# Nanobody variants against a putative zinc ribbon domain-containing protein

Target, a putative zinc ribbon domain-containing protein: MDNTQMKFCQSCAMPLESEELQGTNADGSRNGDYCHYCFVNGNFAKEETMEEMIESCVPFVSKGNPWPDEETARKSMLELFPQLKRWKK

Starting nanobody binder, numbered sequentially rather than by an antibody scheme: QVQLVESGGGLVQAGGSLRLSCAASGFAIYSFAFAWFRRAPGKEREFVAAIEWLIGSTFYTDSVKGRFTISRDHAKNTVSLQMNSLRPEDTAVYYCATNIMREPDSYWGQGTRVTVSA

A model of the two together, with the target as the first chain:
């Protein structure tokens, strides 16, 4: 079976391995598109640009693993994040 | 609970090829990116190559460009490093590494040894 894109937060690319990591809709049900950090009670938790989200994620993925530096991590996210639902135009 | 297991290392003559594999399990299956690092005897660990898991963007250190190719296989949950035109200076223990978005720690495999003889 060729898996489709596995569930990743369509805002910050966090894996959504379990329902408890998923965000919540306004009626309290789970939203499978976003993580619970990004999407709460039917709304994004922060008003932010894609670039601002990328900058907040850089520290988690740089400092010598897996990316050798912040510039490389940023480049990778600038290629990925525009394809996520929240940032797609 | 993230586990990374490298394989495919060995002894090879200069000019030869090897293919390393990194099998991922646990949360690493859905990691943002995977990388290969290497540590030569008496030297510090250095970056070799990385691949972004979702769309497949690749990055290489200059000394391996054109000789090494990193790839990933979603169905098998593996990352591979095809190493061609090997040189003695490629001799090292090669480590697979990854991270998960929003988690500060990195995950590393045990390493697989590659020896390239002249």
């Amino acid at each position: 079976m060729d898996n489709t894109q596995m569930k990743f937060c369509q805002s910050c690319a966090m894996p959504l391995e379990s329902e408890e990591l998923q965000g919540t809709n306004a009626d309290g049900s789970r939203n499978g598109d976003y993580c619970h950090y990004c999407f709460v009670n039917g709304n994004f938790a922060k008003e932010e640009t894609m670039e601002e989200m990328i900058e907040s994620c850089v520290p988690f993925v740089s400092k010598g693993n897996p990316w050798p530096d912040e510039e490389t991590a940023r480049k990778s996210m600038l290629e990925l994040f525009p394809q996520l639902k929240r940032w797609k135009k | 609970q993230v586990q990374l297991v490298e394989s495919g290392g060995g002894l090879v003559q200069a000019g030869g090829s090897l293919r390393l594999s990194c099998a991922a399990s646990g949360f690493a299956i859905y990691s943002f990116a995977f990388a290969w690092f290497r540590r030569a005897p008496g030297k510090e660990r250095e970056f070799v190559a990385a691949i972004e898991w979702l769309i497949g963007s690749t990055f290489y250190t200059d000394s391996v460009k054109g000789r090494f190719t990193i790839s990933r296989d979603h169905a098998k949950n593996t990352v591979s490093l095809q190493m061609n035109s090997l040189r003695p200076e490629d001799t090292a223990v090669y480590y697979c590494a990854t991270n998960i978005m929003r988690e500060p720690d990195s995950y590393w495999g045990q390493g697989t040894r590659v020896t390239v003889s002249a």

All structures and outcomes here are computed rather than measured, so real binding may differ.

## CDR1 and CDR2

Problem: Is there any predicted binding penalty from phenylalanine in place of the binder's Tyr30 and asparagine in place of Ser57?

Solution: Yes, a penalty, so the start remains the running best. Tyr30 lies against target Met6, Pro15 and Glu17, and Ser57 hydrogen-bonds to target Glu79. The mutant cannot be placed reliably, leaving the cause open.

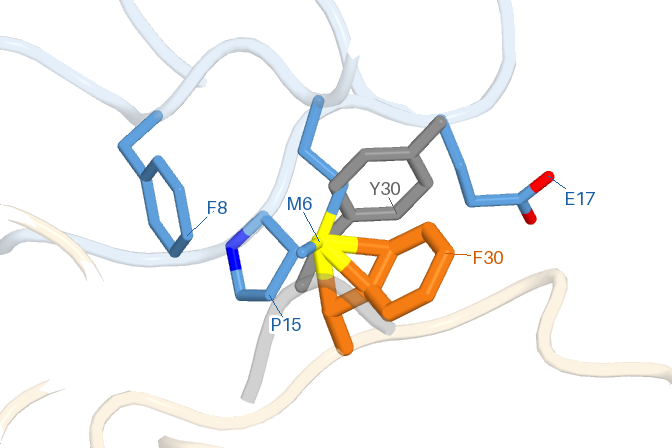
Phenylalanine (orange, new) in place of Tyr30 (gray, old), with target Met6, Pro15 and Glu17 (blue). Each close-up shows one of several predicted models, with close polar atoms joined by dashes; the text counts only contacts that most of the models share.

Problem: Would glycine in place of Ser31 and tyrosine in place of Phe32 give a better predicted binder?

Solution: Yes, and both edits carry forward. Tyr32 keeps phenylalanine's hydrophobic partners, target Val61, Trp67, Met77 and Leu80, and adds hydrogen bonds to target Trp67 and Ser76. Gly31 only grazes the target, while binder Glu103 gains a hydrogen bond to target Tyr37. The new hydroxyl plausibly helps, but neither edit is tested alone.

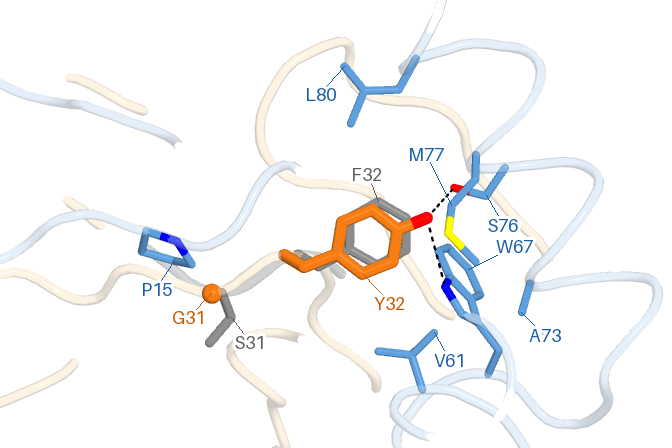
Tyrosine in place of Phe32 and glycine in place of Ser31, with target Pro15, Trp67 and Ser76.

Problem: With serine in place of Ile29 and arginine in place of Ser57, is predicted binding worse than the running best's?

Solution: Yes, far worse, with no dependable pose. Ile29 has no steady target contact and may support its loop, while arginine may fit poorly where serine bonds to target Glu79.

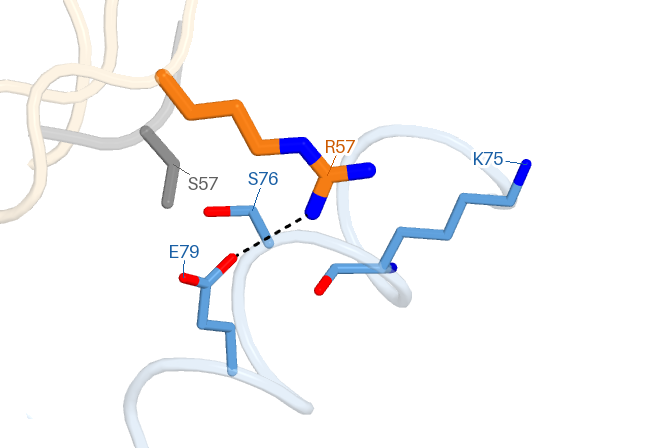
Arginine in place of Ser57, with target Lys75, Ser76 and Glu79.

## CDR3 and its neighboring loops

Problem: Is a binding penalty expected from tryptophan in place of Leu54, lysine in place of Ser57, phenylalanine in place of Ala97 and leucine in place of Glu103?

Solution: Yes, a penalty. Trp54 adds target Leu84, Lys57 forms a salt bridge with target Glu79, and Phe97 meets target Asn65 and Pro66. However, Glu103's hydrogen bond to target Tyr37 disappears and the pose shifts, which may outweigh those gains.

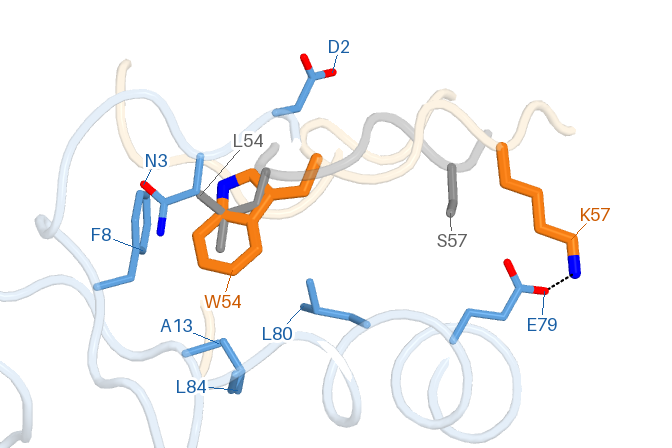
Tryptophan in place of Leu54 and lysine in place of Ser57, with target Phe8, Glu79 and Leu84.

Problem: Would leucine in place of Arg102 give a better predicted binder?

Solution: No, a far worse one. Arginine rests against target Cys12, Met14 and Tyr37, whereas leucine meets only target Phe60. This patch seems to suit arginine's reach and flat, charged tip.

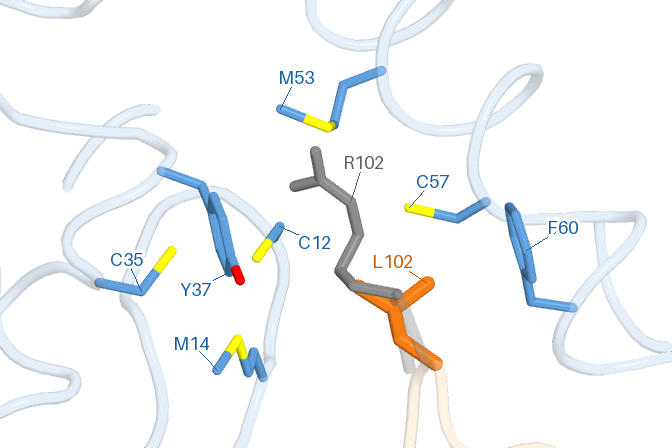
Leucine in place of Arg102, with target Cys12, Met14, Tyr37 and Phe60.

Problem: Is the mutant with phenylalanine in place of Tyr30 and leucine in place of Arg102 predicted to bind worse than the running best?

Solution: Yes, far worse, and its placement is uncertain. Leu102 is already costly alone, so the effect of changing Tyr30, here beside target Gln5 and Met6, is unclear.

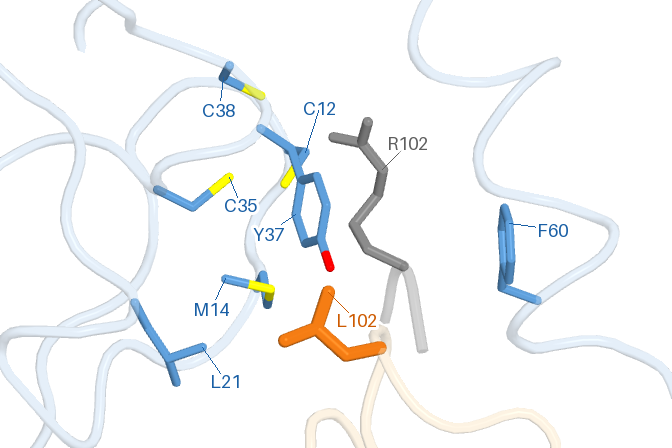
Leucine in place of Arg102, with target Cys12, Met14 and Tyr37.

Problem: Is there any modelled binding penalty from tyrosine in place of Phe34?

Solution: None; it is a bonus, and Tyr34 joins the running best. Phe34 brushes target Pro66 and tyrosine has no steady contact, so direct contacts do not explain the gain. The effect may be indirect, since binder Thr98 and Asn99 gain hydrogen bonds to target Asn65.

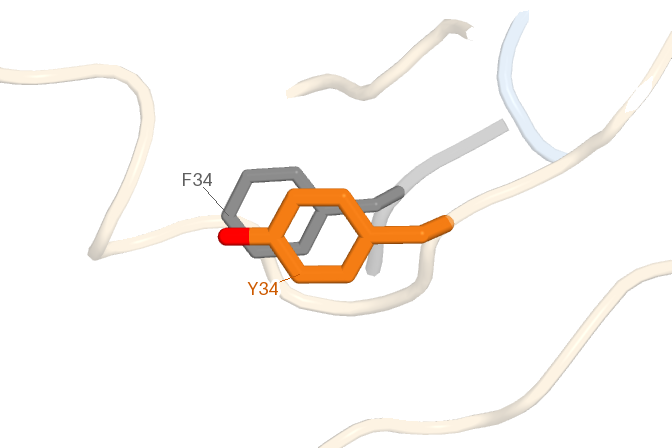
Tyrosine in place of Phe34, with no target residue near enough to draw.

Problem: Is predicted binding worse with tryptophan in place of Phe27, leucine in place of Tyr32, arginine in place of Thr98 and isoleucine in place of Met101?

Solution: Yes, far worse, with no trustworthy pose. Leucine cannot reproduce Tyr32's hydroxyl, and Met101's broad hydrophobic patch, including target Met14 and Val61, may be disturbed. No single edit can be blamed.

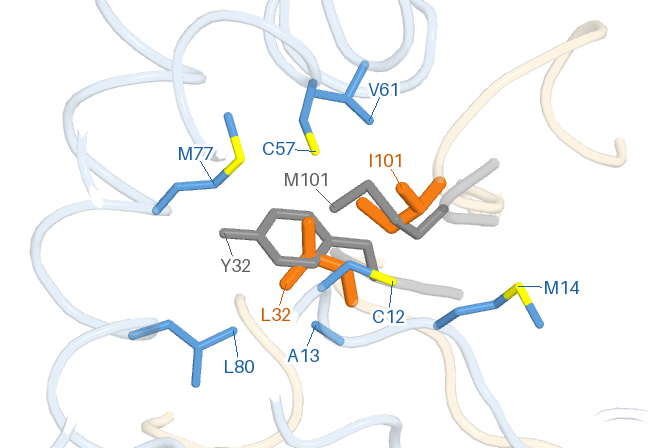
Isoleucine in place of Met101 and leucine in place of Tyr32, with target Met14, Val61 and Leu80.

## CDR2 against the target helix

Problem: Would arginine in place of Ile55 give a better predicted binder?

Solution: No, a far worse one that the model cannot dock with confidence. Isoleucine sits against target Glu79, Leu80 and Gln83. A positive charge near Glu79 apparently cannot replace that nonpolar fit.

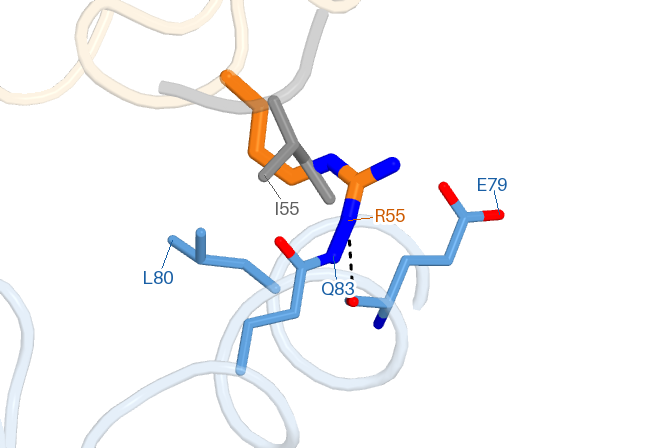
Arginine in place of Ile55, with target Glu79, Leu80 and Gln83.

Problem: Is a binding penalty predicted from glutamate in place of Ile55?

Solution: Yes, a large one, again without a reliable pose. Repulsion from target Glu79 may contribute, but both charges fare badly, suggesting that hydrophobic cover for target Leu80 matters more.

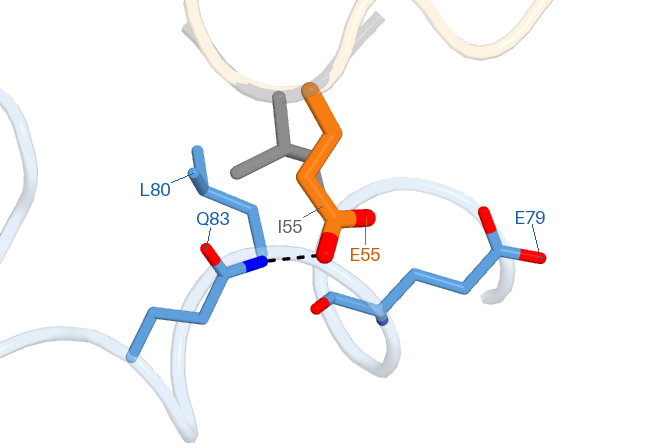
Glutamate in place of Ile55, with target Glu79, Leu80 and Gln83.

## Around target Met14 and Trp67

Problem: Would isoleucine in place of Ala33, methionine in place of Ala50, lysine in place of Arg102 and phenylalanine in place of Glu103 improve predicted binding?

Solution: No, it is far worse, and the pose is unresolved. Both alanines touch target Trp67, and lysine keeps Arg102's charge without its flat tip. The separate effects are unknown.

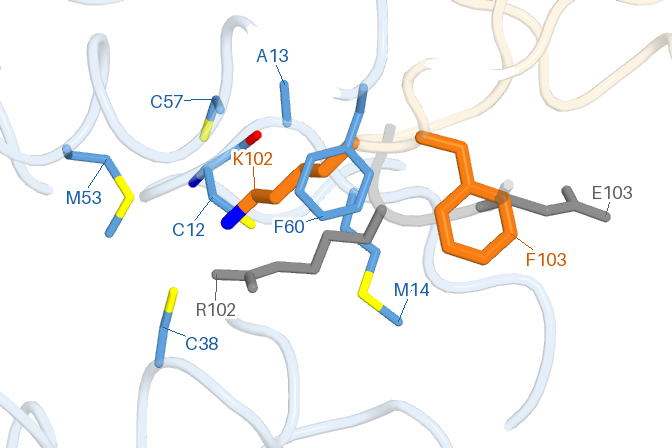
Lysine in place of Arg102 and phenylalanine in place of Glu103, overlaid on the earlier pose, with target Cys12, Met14 and Phe60.

Problem: Is the mutant with tryptophan in place of Met101 expected to bind worse than the running best?

Solution: Yes, far worse. Tryptophan gains target Pro15 but loses target Ala13 and Met77, and binder Tyr32 loses its hydrogen bond to target Ser76. The rigid double ring is probably too bulky here.

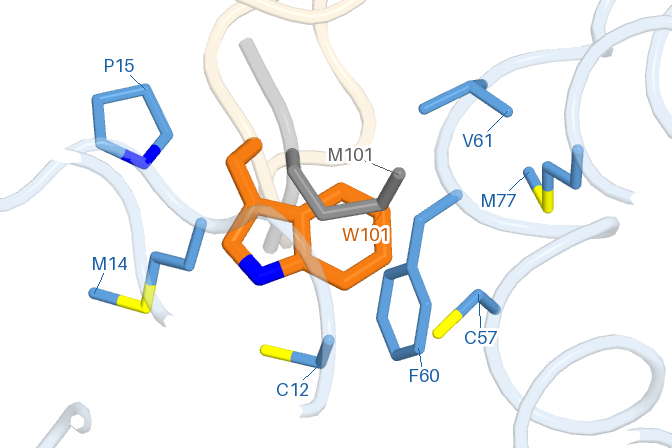
Tryptophan in place of Met101, with target Met14, Pro15, Cys57 and Val61.

Problem: Is there any computed binding penalty from arginine in place of Tyr32, phenylalanine in place of Leu54, isoleucine in place of Phe59 and aspartate in place of Ala97?

Solution: Yes, a large one, and no convincing pose emerges. Two binder rings that touch target Trp67 are removed, and position 32 brings charge to a hydrophobic patch. Either could hurt.

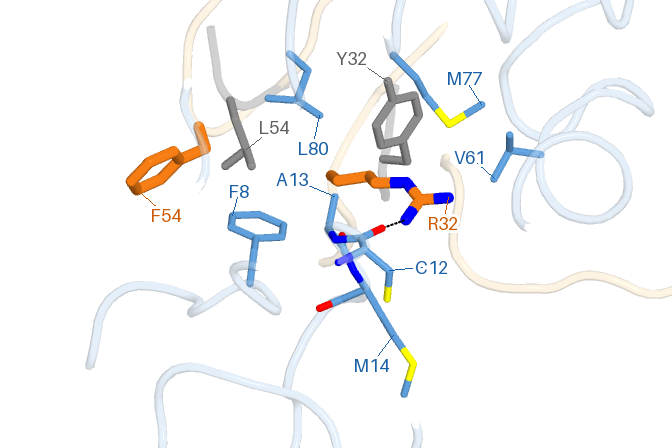
Arginine in place of Tyr32 and phenylalanine in place of Leu54, with target Phe8, Val61 and Leu80.

Problem: Would leucine in place of Tyr30 and aspartate in place of Arg102 give a better predicted binder?

Solution: No, a far worse one, with uncertain placement. Leucine removes the ring beside target Pro15 and Glu17, and short, negative aspartate is unlikely to reproduce arginine's contacts.

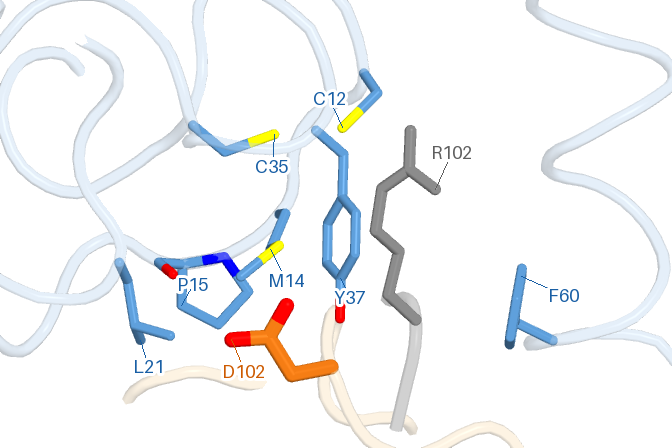
Aspartate in place of Arg102, overlaid on the earlier pose, with target Cys12, Met14 and Tyr37.

## Around target Leu80 and Val61

Problem: Is predicted binding worse with tyrosine in place of Ile55 and histidine in place of Ser57?

Solution: Yes, far worse. Tyr55 keeps target Leu80 and Gln83 but loses Glu79, to which His57 still hydrogen-bonds. Binder Asn99 also loses a bond to target Asn65. These modest changes do not fully explain the drop.

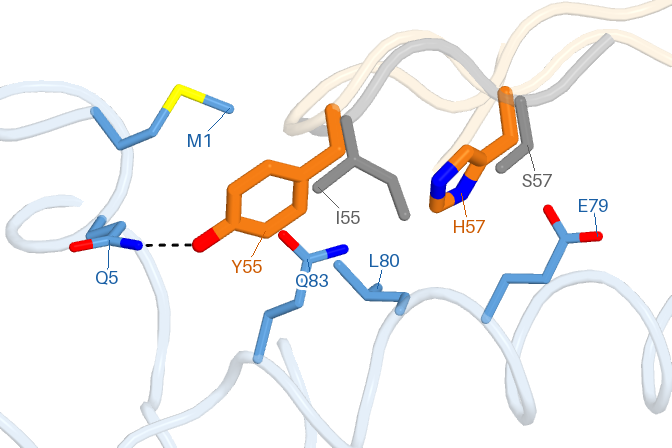
Tyrosine in place of Ile55 and histidine in place of Ser57, with target Glu79, Leu80 and Gln83.

Problem: Is a binding penalty expected from lysine in place of Leu54, leucine in place of Ile55, alanine in place of Thr98 and glycine in place of Ser106?

Solution: Yes, a large one. Position 54 loses target Phe8, position 55 loses target Glu79, and positions 98 and 106 let go of target Asn65. The losses may add up.

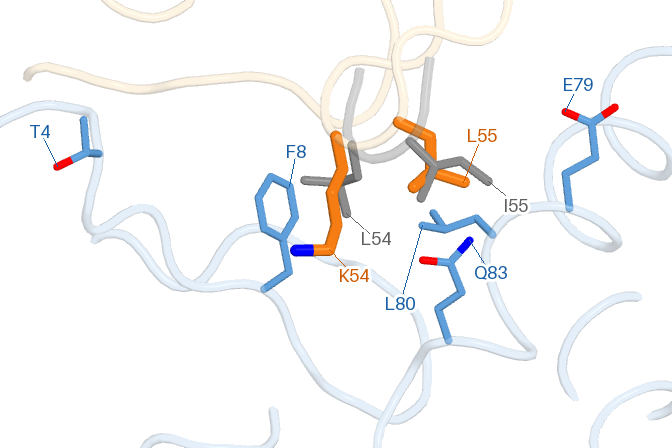
Leucine in place of Ile55 and lysine in place of Leu54, with target Phe8, Glu79 and Leu80.

Problem: Would aspartate in place of Glu52 give a better predicted binder?

Solution: No, a worse one. Glutamate lightly touches target Trp67, Ser76 and Leu80, while aspartate grazes only Ser76. Binder Met101 also loses target Phe60 and Met77. With charge unchanged, length probably matters.

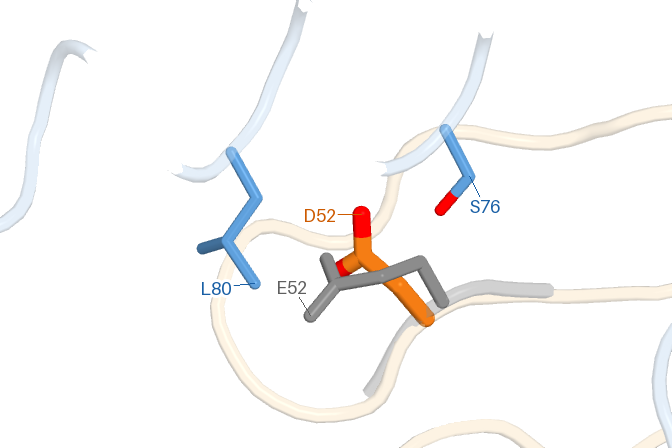
Aspartate in place of Glu52, with target Ser76 and Leu80.

Problem: Is predicted binding worse with phenylalanine in place of Ala33, tyrosine in place of Phe59, tryptophan in place of Asn99 and valine in place of Met101?

Solution: No, it is better, and all four edits are kept. Phe33 and Trp99 both meet target Val61, Trp67 and Pro68, while Asn99's hydrogen bonds are gone. Tyr59 retains target Trp67 and Thr72, and Val101 retains target Ala13, Met14 and Cys57. Added aromatic packing may explain the gain, but the credit belongs to the set.

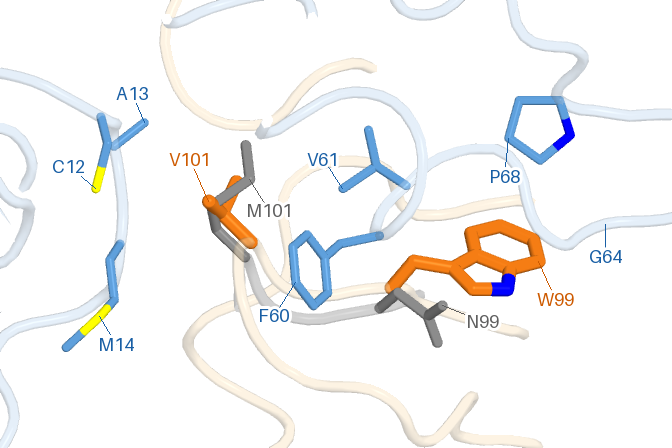
Valine in place of Met101 and tryptophan in place of Asn99, with target Met14, Val61 and Pro68.

## The whole interface

That mutant is the overall best, predicted to bind far better than the start, with a confidently modelled interface.

Its sequence: QVQLVESGGGLVQAGGSLRLSCAASGFAIYGYFYAWFRRAPGKEREFVAAIEWLIGSTYYTDSVKGRFTISRDHAKNTVSLQMNSLRPEDTAVYYCATWIVREPDSYWGQGTRVTVSA

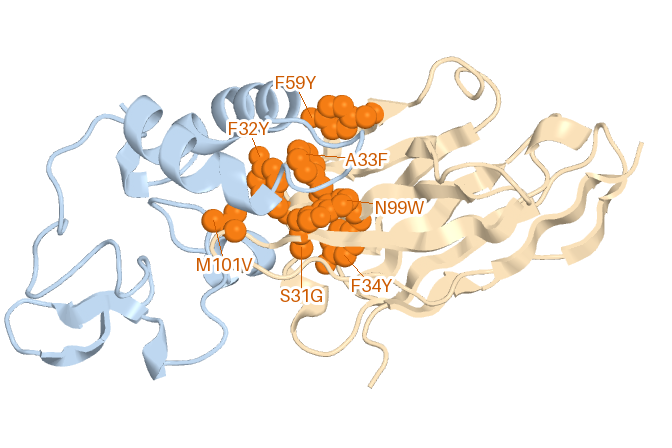
The final complex, with the target pale blue, the binder pale orange and side chains that differ from the start as orange spheres.

The predictions favor aromatic binder residues at 32, 33, 59 and 99 over the target surface around Val61, Trp67 and Ser76, with Tyr32 also supplying hydrogen bonds. They favor nonpolar Leu54 and Ile55 against target Leu80, small polar Ser57 beside target Glu79, and Arg102 against target Cys12, Met14 and Tyr37. Binder Tyr34 and Glu52 are preferred despite little direct contact, and methionine or, in the final combination, valine suits 101.

Single edits argue against charge at 55, tryptophan at 101, leucine at 102 and a shorter acid at 52. Replacing binder Tyr30 or Ser57, or removing the ring at 32, is also disfavored, though that evidence comes only from combined edits.